Client: What is the target, and where does the antibody sit on it?

Consultant: It is a bacterial DUF2116 family Zn-ribbon domain-containing protein. The site spans strands, loops and a helical stretch, mixing aromatic side chains with positively charged ones. Every structure and outcome here is computed, not measured.

Client: The target sequence is: MKKCPVCESVIVGRTDKKFCSAKCKSVHQYETRQQTEAFYLEVDRQLKINRKILKTYNYKGYTTVRKSALLNDGFNPGFFTHYWKNSRGDVYFFVYDYGFLDLKKSGKNKYLIVQWQEYMRK

The starting antibody Fv is: VH: QVQLVQSGAEVKKPGASVKVSCKAFGYTSTNYYIHWVRQAPGQGLEWVGWINFRDGETRYAQKFQGRVTMTRDTSISTAYMELSRLRSDDTAVYYCARSEAPTPYGFESWGQGTMVTVSS VL: DIQMTQSPSSVSASVGDRVTIACQASQYISDALNWYQQRPGKAPQLLIYAADVLESGVPSRFSGSGSGTDFTLTINSLQPEDFATYYCQQYRDEPLTFGGGTKLEIK

Predicted structure:
Amino acid sequence: MKKCPVCESVIVGRTDKKFCSAKCKSVHQYETRQQTEAFYLEVDRQLKINRKILKTYNYKGYTTVRKSALLNDGFNPGFFTHYWKNSRGDVYFFVYDYGFLDLKKSGKNKYLIVQWQEYMRK
Amino acid sequence: QVQLVQSGAEVKKPGASVKVSCKAFGYTSTNYYIHWVRQAPGQGLEWVGWINFRDGETRYAQKFQGRVTMTRDTSISTAYMELSRLRSDDTAVYYCARSEAPTPYGFESWGQGTMVTVSS
Amino acid sequence: DIQMTQSPSSVSASVGDRVTIACQASQYISDALNWYQQRPGKAPQLLIYAADVLESGVPSRFSGSGSGTDFTLTINSLQPEDFATYYCQQYRDEPLTFGGGTKLEIK
């Protein structure tokens, strides 16, 4: 007799039935995704965290903030979706619709946080 | 290097209008803001407003709302500020200044200034 | 509107001196503050943005500090070309507003 891989109940019905219910099928699919897509989910989670942090600090479409404040909140500047370069050659890294630019020159270690605008679309 | 070159000095009577131009050289993009800032003789700096050069969106200081109009012509890389119903306390040097998009702060380049004198 | 108050209104100093100029905002502006230098008969030039970030090409003898409402510009080892008028300017809220200026004169 075959048993459901999720709840271990006996499977009744067709010989090709793999789960006892639609609920157990959904639970199995969720658990399988967690195991097989671990790196994708790790990146996706960090991107969502980064976007939330950038959005939280953004004020009226732009603001500057110390890198340490963002890092302490869990921001990881290695995780972004795309970039945009202005005419001066400054490279803004975007996490979806919010971007950051590293302001290195004073040694004060700040980011400029901006919001995506349509003219940036290539 | 980016240069901003403004139109020449103007002498006007009270009640007239003035239109000052600001031409950008050495810049291949329209992704910038042109600010207008004035300085009365012997006085400090006063922000008038900005225009987004790419799409023409404007913001004016409330003090000038209804009297100022900012426009631009992308084909000749030129921004304009028109101030109407002039009065003697509008006498000032009017500067244009550029800030790099995406943010309208940090006036990195300035025109040479245009003296506007309003006298009867 | 956010009023910006500079002090002193003028200062006399010698080449090689260290000078500090203060700027106070009438309400909280975070670090949204610029400093400009204006030489006689010339347009202003941006020195510092975001309170303490030097603009490209500005000598390292210039520095800015502060956050919230109280800000300073410091010039170490004054040079002859530094004798000018200095303005702070906030960009937290519109209208953008400037301090009244500080004239730095040679002693």

Consultant: Antibody residues carry HC or LC for the heavy or light chain, and unprefixed residues are the target's. Numbering is sequential along each chain. Each step is compared with the parent sequence, the best design so far.

Client: Does HC P102D, in CDR-H3, favour binding or disfavour it?

Consultant: It favours predicted binding and enters the parent sequence. Proline lies against W84, Y92, V114 and M120. Aspartate keeps the aromatic contacts, hydrogen-bonds to N86 and Y92, and forms a salt bridge with R88, while its backbone bond shifts from Q117 to Y119. Satisfying these polar groups probably outweighs the lost hydrophobic contact and HC E100's lost bonds to S87.

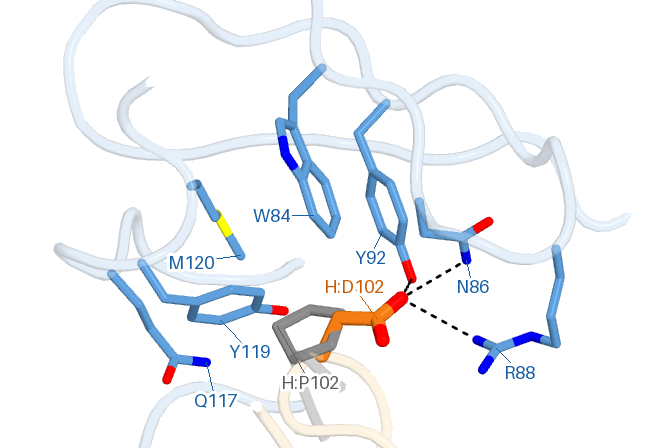
HC P102D near W84, N86, R88 and Y92, with the old side chain gray, the new one orange and target residues blue. Each close-up shows one of several predicted models, with close polar atoms joined by dashes; the text goes by what most predictions agree on, which may be fewer bonds.

Client: After HC E100L, A101L and Y105F, all in CDR-H3, does the antibody bind more or less avidly?

Consultant: More avidly, the predictions say, so all three carry forward. HC L100 still rests against R88, and HC L101 keeps the Y119 contact and backbone bond to Q117. HC F105 settles onto Y62 and L112, where tyrosine only grazes Y62, though HC T103 leaves Y62. Better hydrophobic packing is plausible, but no single mutation can take the credit.

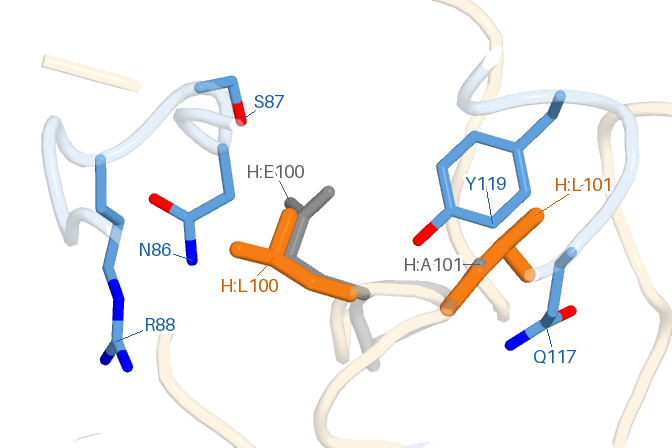
HC A101L and E100L with target S87, R88, Q117 and Y119.

Client: For binding, is HC L101I an upgrade or a downgrade?

Consultant: A large predicted downgrade, so leucine stays. Isoleucine still meets Y119, but the backbone hydrogen bond to Q117 disappears. Its branch sits closer to the main chain, which may disturb the loop's shape.

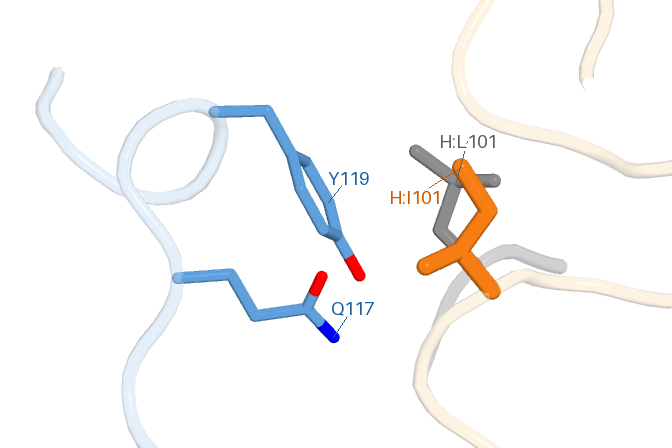
HC L101I with target Q117 and Y119.

Client: How do HC N31D in CDR-H1 and HC R54Y in CDR-H2 affect the thermodynamic favourability of binding?

Consultant: It goes up in the model, and both join the parent sequence. Both positions keep touching Y119, and HC D31 adds a hydrogen bond to S87. The pair also makes the antibody more negative, which may suit this basic site, though their contributions cannot be separated.

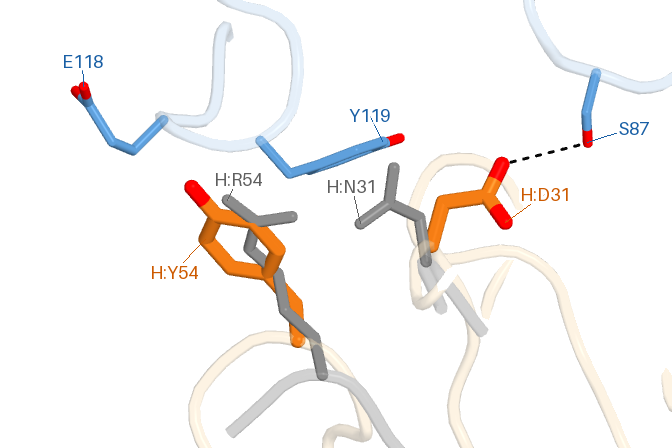
HC N31D and R54Y with target S87, E118 and Y119.

Client: Does HC P104M in CDR-H3, with LC Y49M in the framework, hurt or help binding?

Consultant: It is predicted to hurt, and neither is kept. HC M104 meets Y62 as proline does, while LC M49 loses tyrosine's faint contact with L103. Hydrogen bonds from HC L101 to Q117 and HC T103 to R88 also go. Proline's rigidity may hold the loop in place, but either mutation could be responsible.

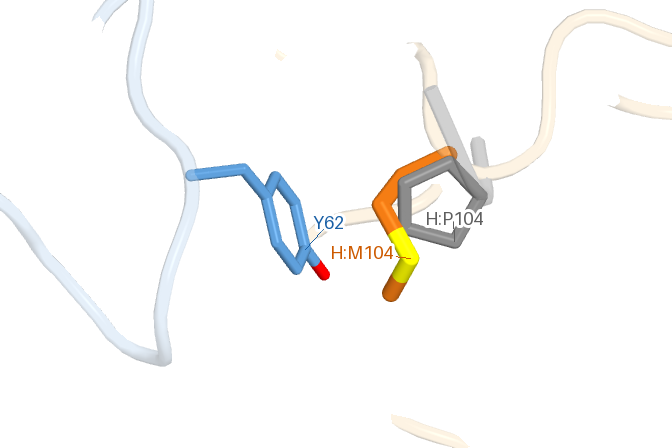
HC P104M with target Y62.

Client: Give a verdict on HC D31S, HC Y54N and LC Y49N together: tighter, looser or the same?

Consultant: Much looser, as modelled, so the parent sequence stands. HC S31 lacks the bond to S87, HC N54 only brushes Y119, and LC N49 has no stable target contact. HC F105 also leaves L112. The smaller side chains seem to fall short of their partners.

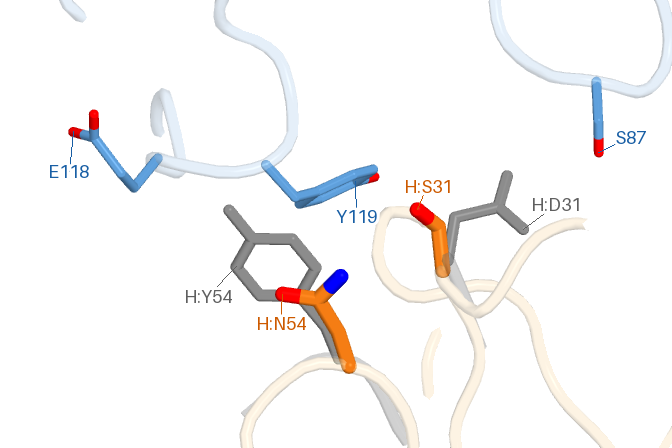
HC D31S and Y54N with target S87, E118 and Y119.

Client: Is binding favoured or disfavoured by LC D93V, in CDR-L3?

Consultant: Disfavoured in the prediction, so aspartate remains. It hydrogen-bonds to Y59 and pairs with the charge of K60, and valine can do neither. CDR-H3 also loses bonds to Q117 and R88. New hydrogen bonds from LC Y49 to R88 and LC D52 to S106 apparently do not compensate.

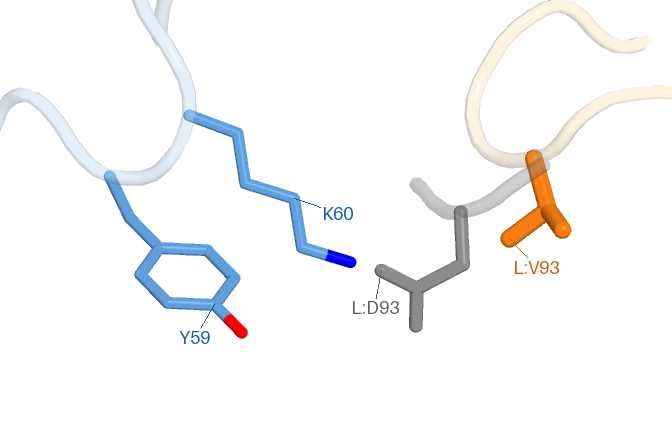
LC D93V with target Y59 and K60.

Client: After LC E94D, next door, is binding more or less avid?

Consultant: Apparently neither; predicted binding looks about the same, and the parent sequence keeps glutamate. Either acid only skims K60. The salt bridge from LC D93 to K60 drops out, so the contacts do not fully explain the unchanged result.

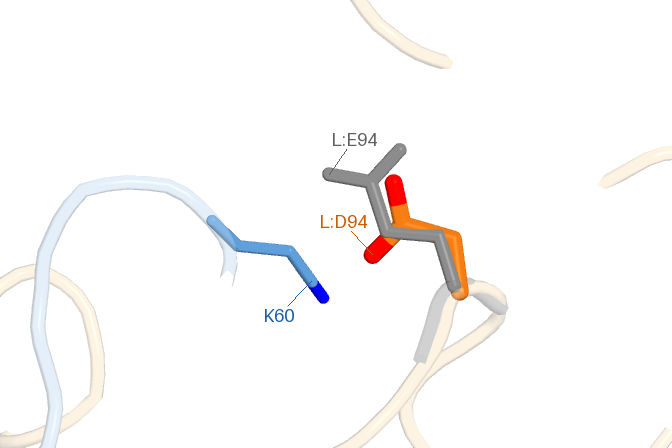
LC E94D with target K60.

Client: Is the variant with HC Y54P and LC D93N an upgrade or a downgrade?

Consultant: A steep downgrade in computed binding, and it is dropped. Proline gives up the Y119 contact, and asparagine keeps the bond to Y59 but has no charge for K60. HC Y27's packing against S87 and HC T103's bond to R88 also go. Since the previous step loses the K60 bridge at little cost, removing the tyrosine may matter more, though this step does not isolate it.

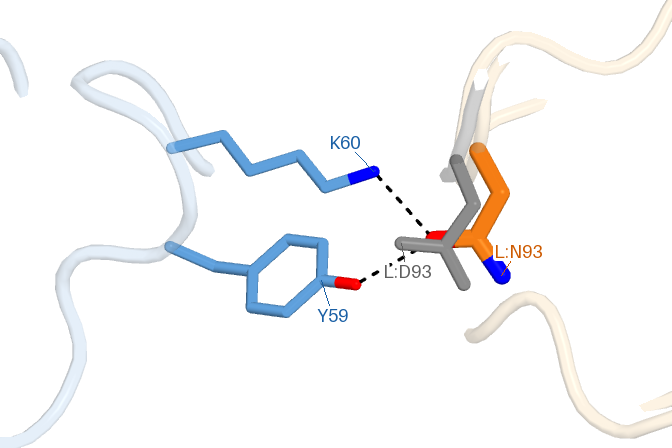
LC D93N with target Y59 and K60.

Client: What happens to the favourability of binding with HC Y54R, L100S and D102P?

Consultant: It falls sharply in the model, so none is retained. HC P102 regains V114 and M120 but forfeits hydrogen bonds to N86, Y92 and Y119. HC R54 still meets Y119 but brings a positive charge near K122, and HC S100 still touches R88. HC Y27 and HC D31 lose their bonds to S87. Lost polar bonds and charge repulsion could both contribute.

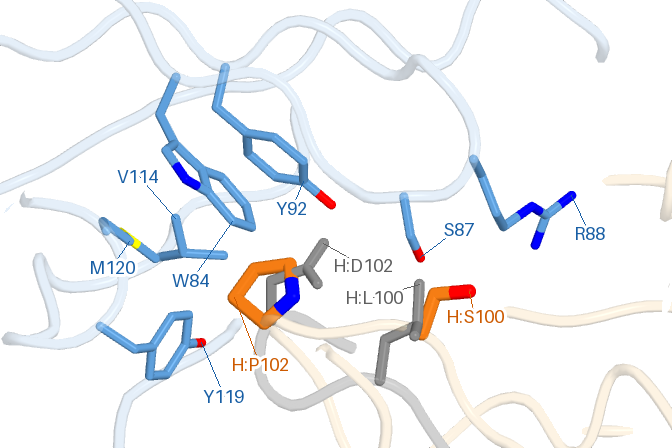
HC D102P and L100S with target W84, R88, Y92, V114 and M120.

Client: Say whether HC G106L, in CDR-H3, hurts or helps.

Consultant: It helps predicted binding and becomes part of the parent sequence. Glycine has no lasting target contact, and leucine itself only just reaches R88. However, HC L100 now rests against S87, and HC T103 and HC E108 close in on R88. The benefit may be indirect, with leucine steadying a loop that glycine leaves flexible.

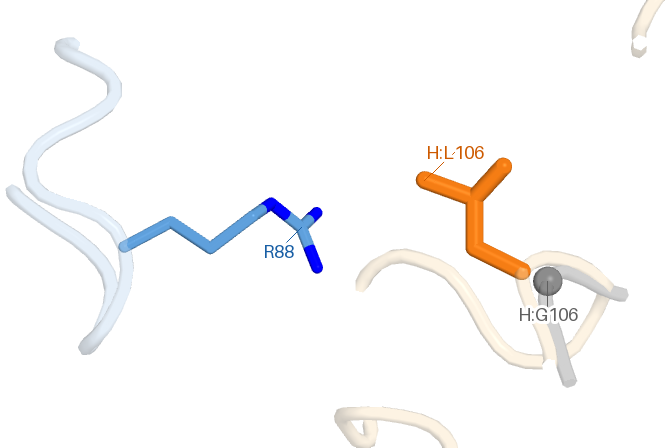
HC G106L with target R88.

Client: Tighter, looser or the same with HC L101I and E108Q, both in CDR-H3?

Consultant: Far looser by prediction, so both are discarded. Isoleucine again loses the backbone bond to Q117, and glutamine reduces the R88 salt bridge to a hydrogen bond. The packing gained in the previous step disappears too. HC L101I is very costly alone, so the effect of glutamine is uncertain.

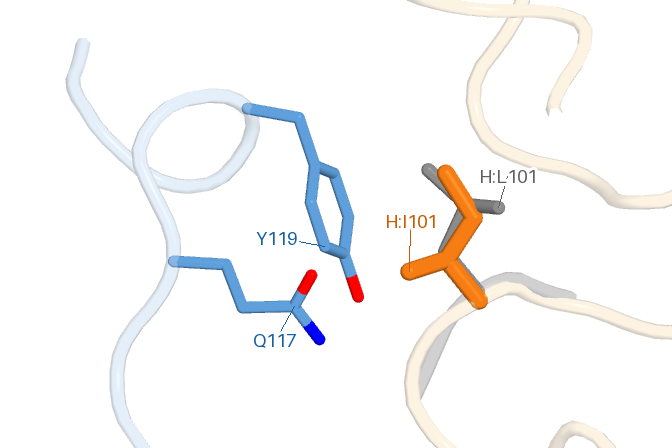
HC L101I with target Q117 and Y119.

Client: Do HC Y54R, D102P and L106Q together favour binding or disfavour it?

Consultant: They strongly disfavour modelled binding, and the parent sequence is unchanged. Proline removes the aspartate's hydrogen bonds and its salt bridge to R88. HC R54 keeps Y119, but HC Q106 makes no persistent contact, and HC D31 lets go of S87 and Y119. This fits a preference for aspartate at HC 102, although the other mutations may share the cost.

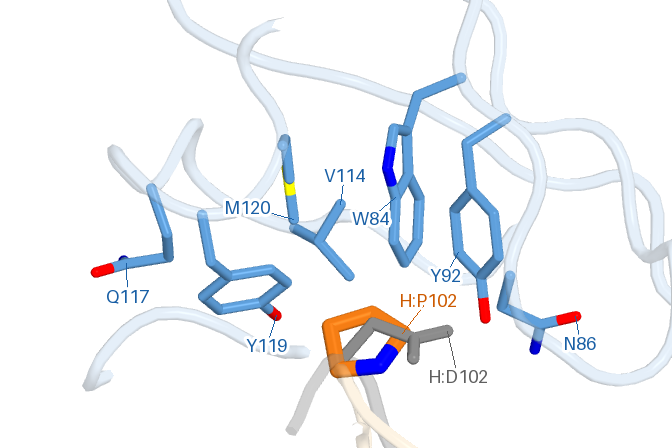
HC D102P with target W84, N86, Y92, V114, Y119 and M120.

Client: After HC F105L, does the antibody bind more or less avidly?

Consultant: Less avidly, the model suggests, so phenylalanine stays. Its ring spans Y62 and L112, whereas leucine reaches only Y62, and HC T103 shifts its packing from R88 to Y62. Leucine is probably too small. Tyrosine, in an earlier parent sequence, also misses L112, so a ring alone does not guarantee that contact.

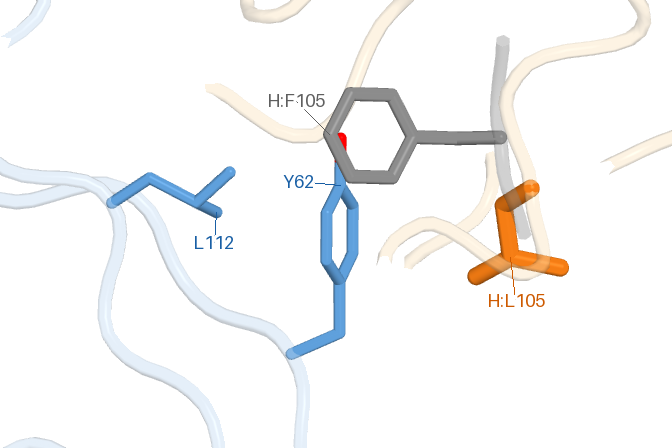
HC F105L with target Y62 and L112.

Client: Which design comes out best overall?

Consultant: The one carrying HC N31D, R54Y, E100L, A101L, P102D, Y105F and G106L, with the light chain unchanged. Its predicted binding is far better than the starting design's, and its interface is modelled with confidence.

Its sequence is: VH: QVQLVQSGAEVKKPGASVKVSCKAFGYTSTDYYIHWVRQAPGQGLEWVGWINFYDGETRYAQKFQGRVTMTRDTSISTAYMELSRLRSDDTAVYYCARSLLDTPFLFESWGQGTMVTVSS VL: DIQMTQSPSSVSASVGDRVTIACQASQYISDALNWYQQRPGKAPQLLIYAADVLESGVPSRFSGSGSGTDFTLTINSLQPEDFATYYCQQYRDEPLTFGGGTKLEIK

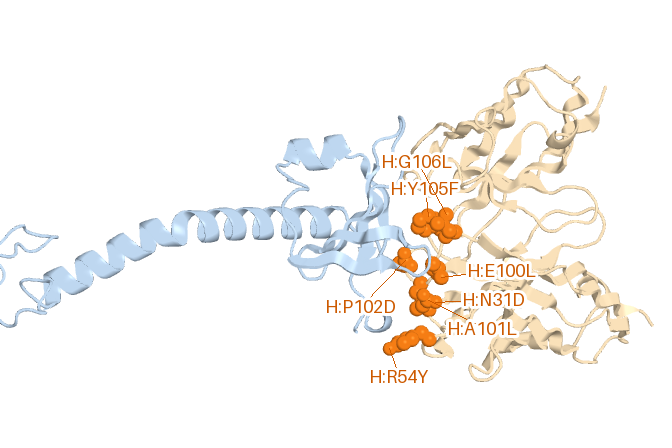
The final complex, with the target pale blue, the antibody pale orange and side chains that differ from the start as orange spheres.

Client: What does this target want from a binder?

Consultant: The predictions favour an interface centred on CDR-H3, with acids facing polar and basic groups and hydrophobic side chains against the target's tyrosines. Single mutations give the clearest support: aspartate at HC 102 for N86, R88 and Y92, leucine at HC 101 beside Q117 and Y119, phenylalanine at HC 105 across Y62 and L112, leucine at HC 106 near R88, and aspartate at LC 93 for Y59 and K60.

Grouped mutations suggest aspartate at HC 31 for S87, tyrosine at HC 54 for Y119, proline at HC 104 against Y62, and HC L100 and HC E108 around R88. LC D31 and LC D52 pair with K110, though no step tests them.

The predictions argue against isoleucine at HC 101, proline at HC 102, a smaller side chain at HC 105 and valine at LC 93. Less certainly, they also discourage a small or positively charged residue at HC 54.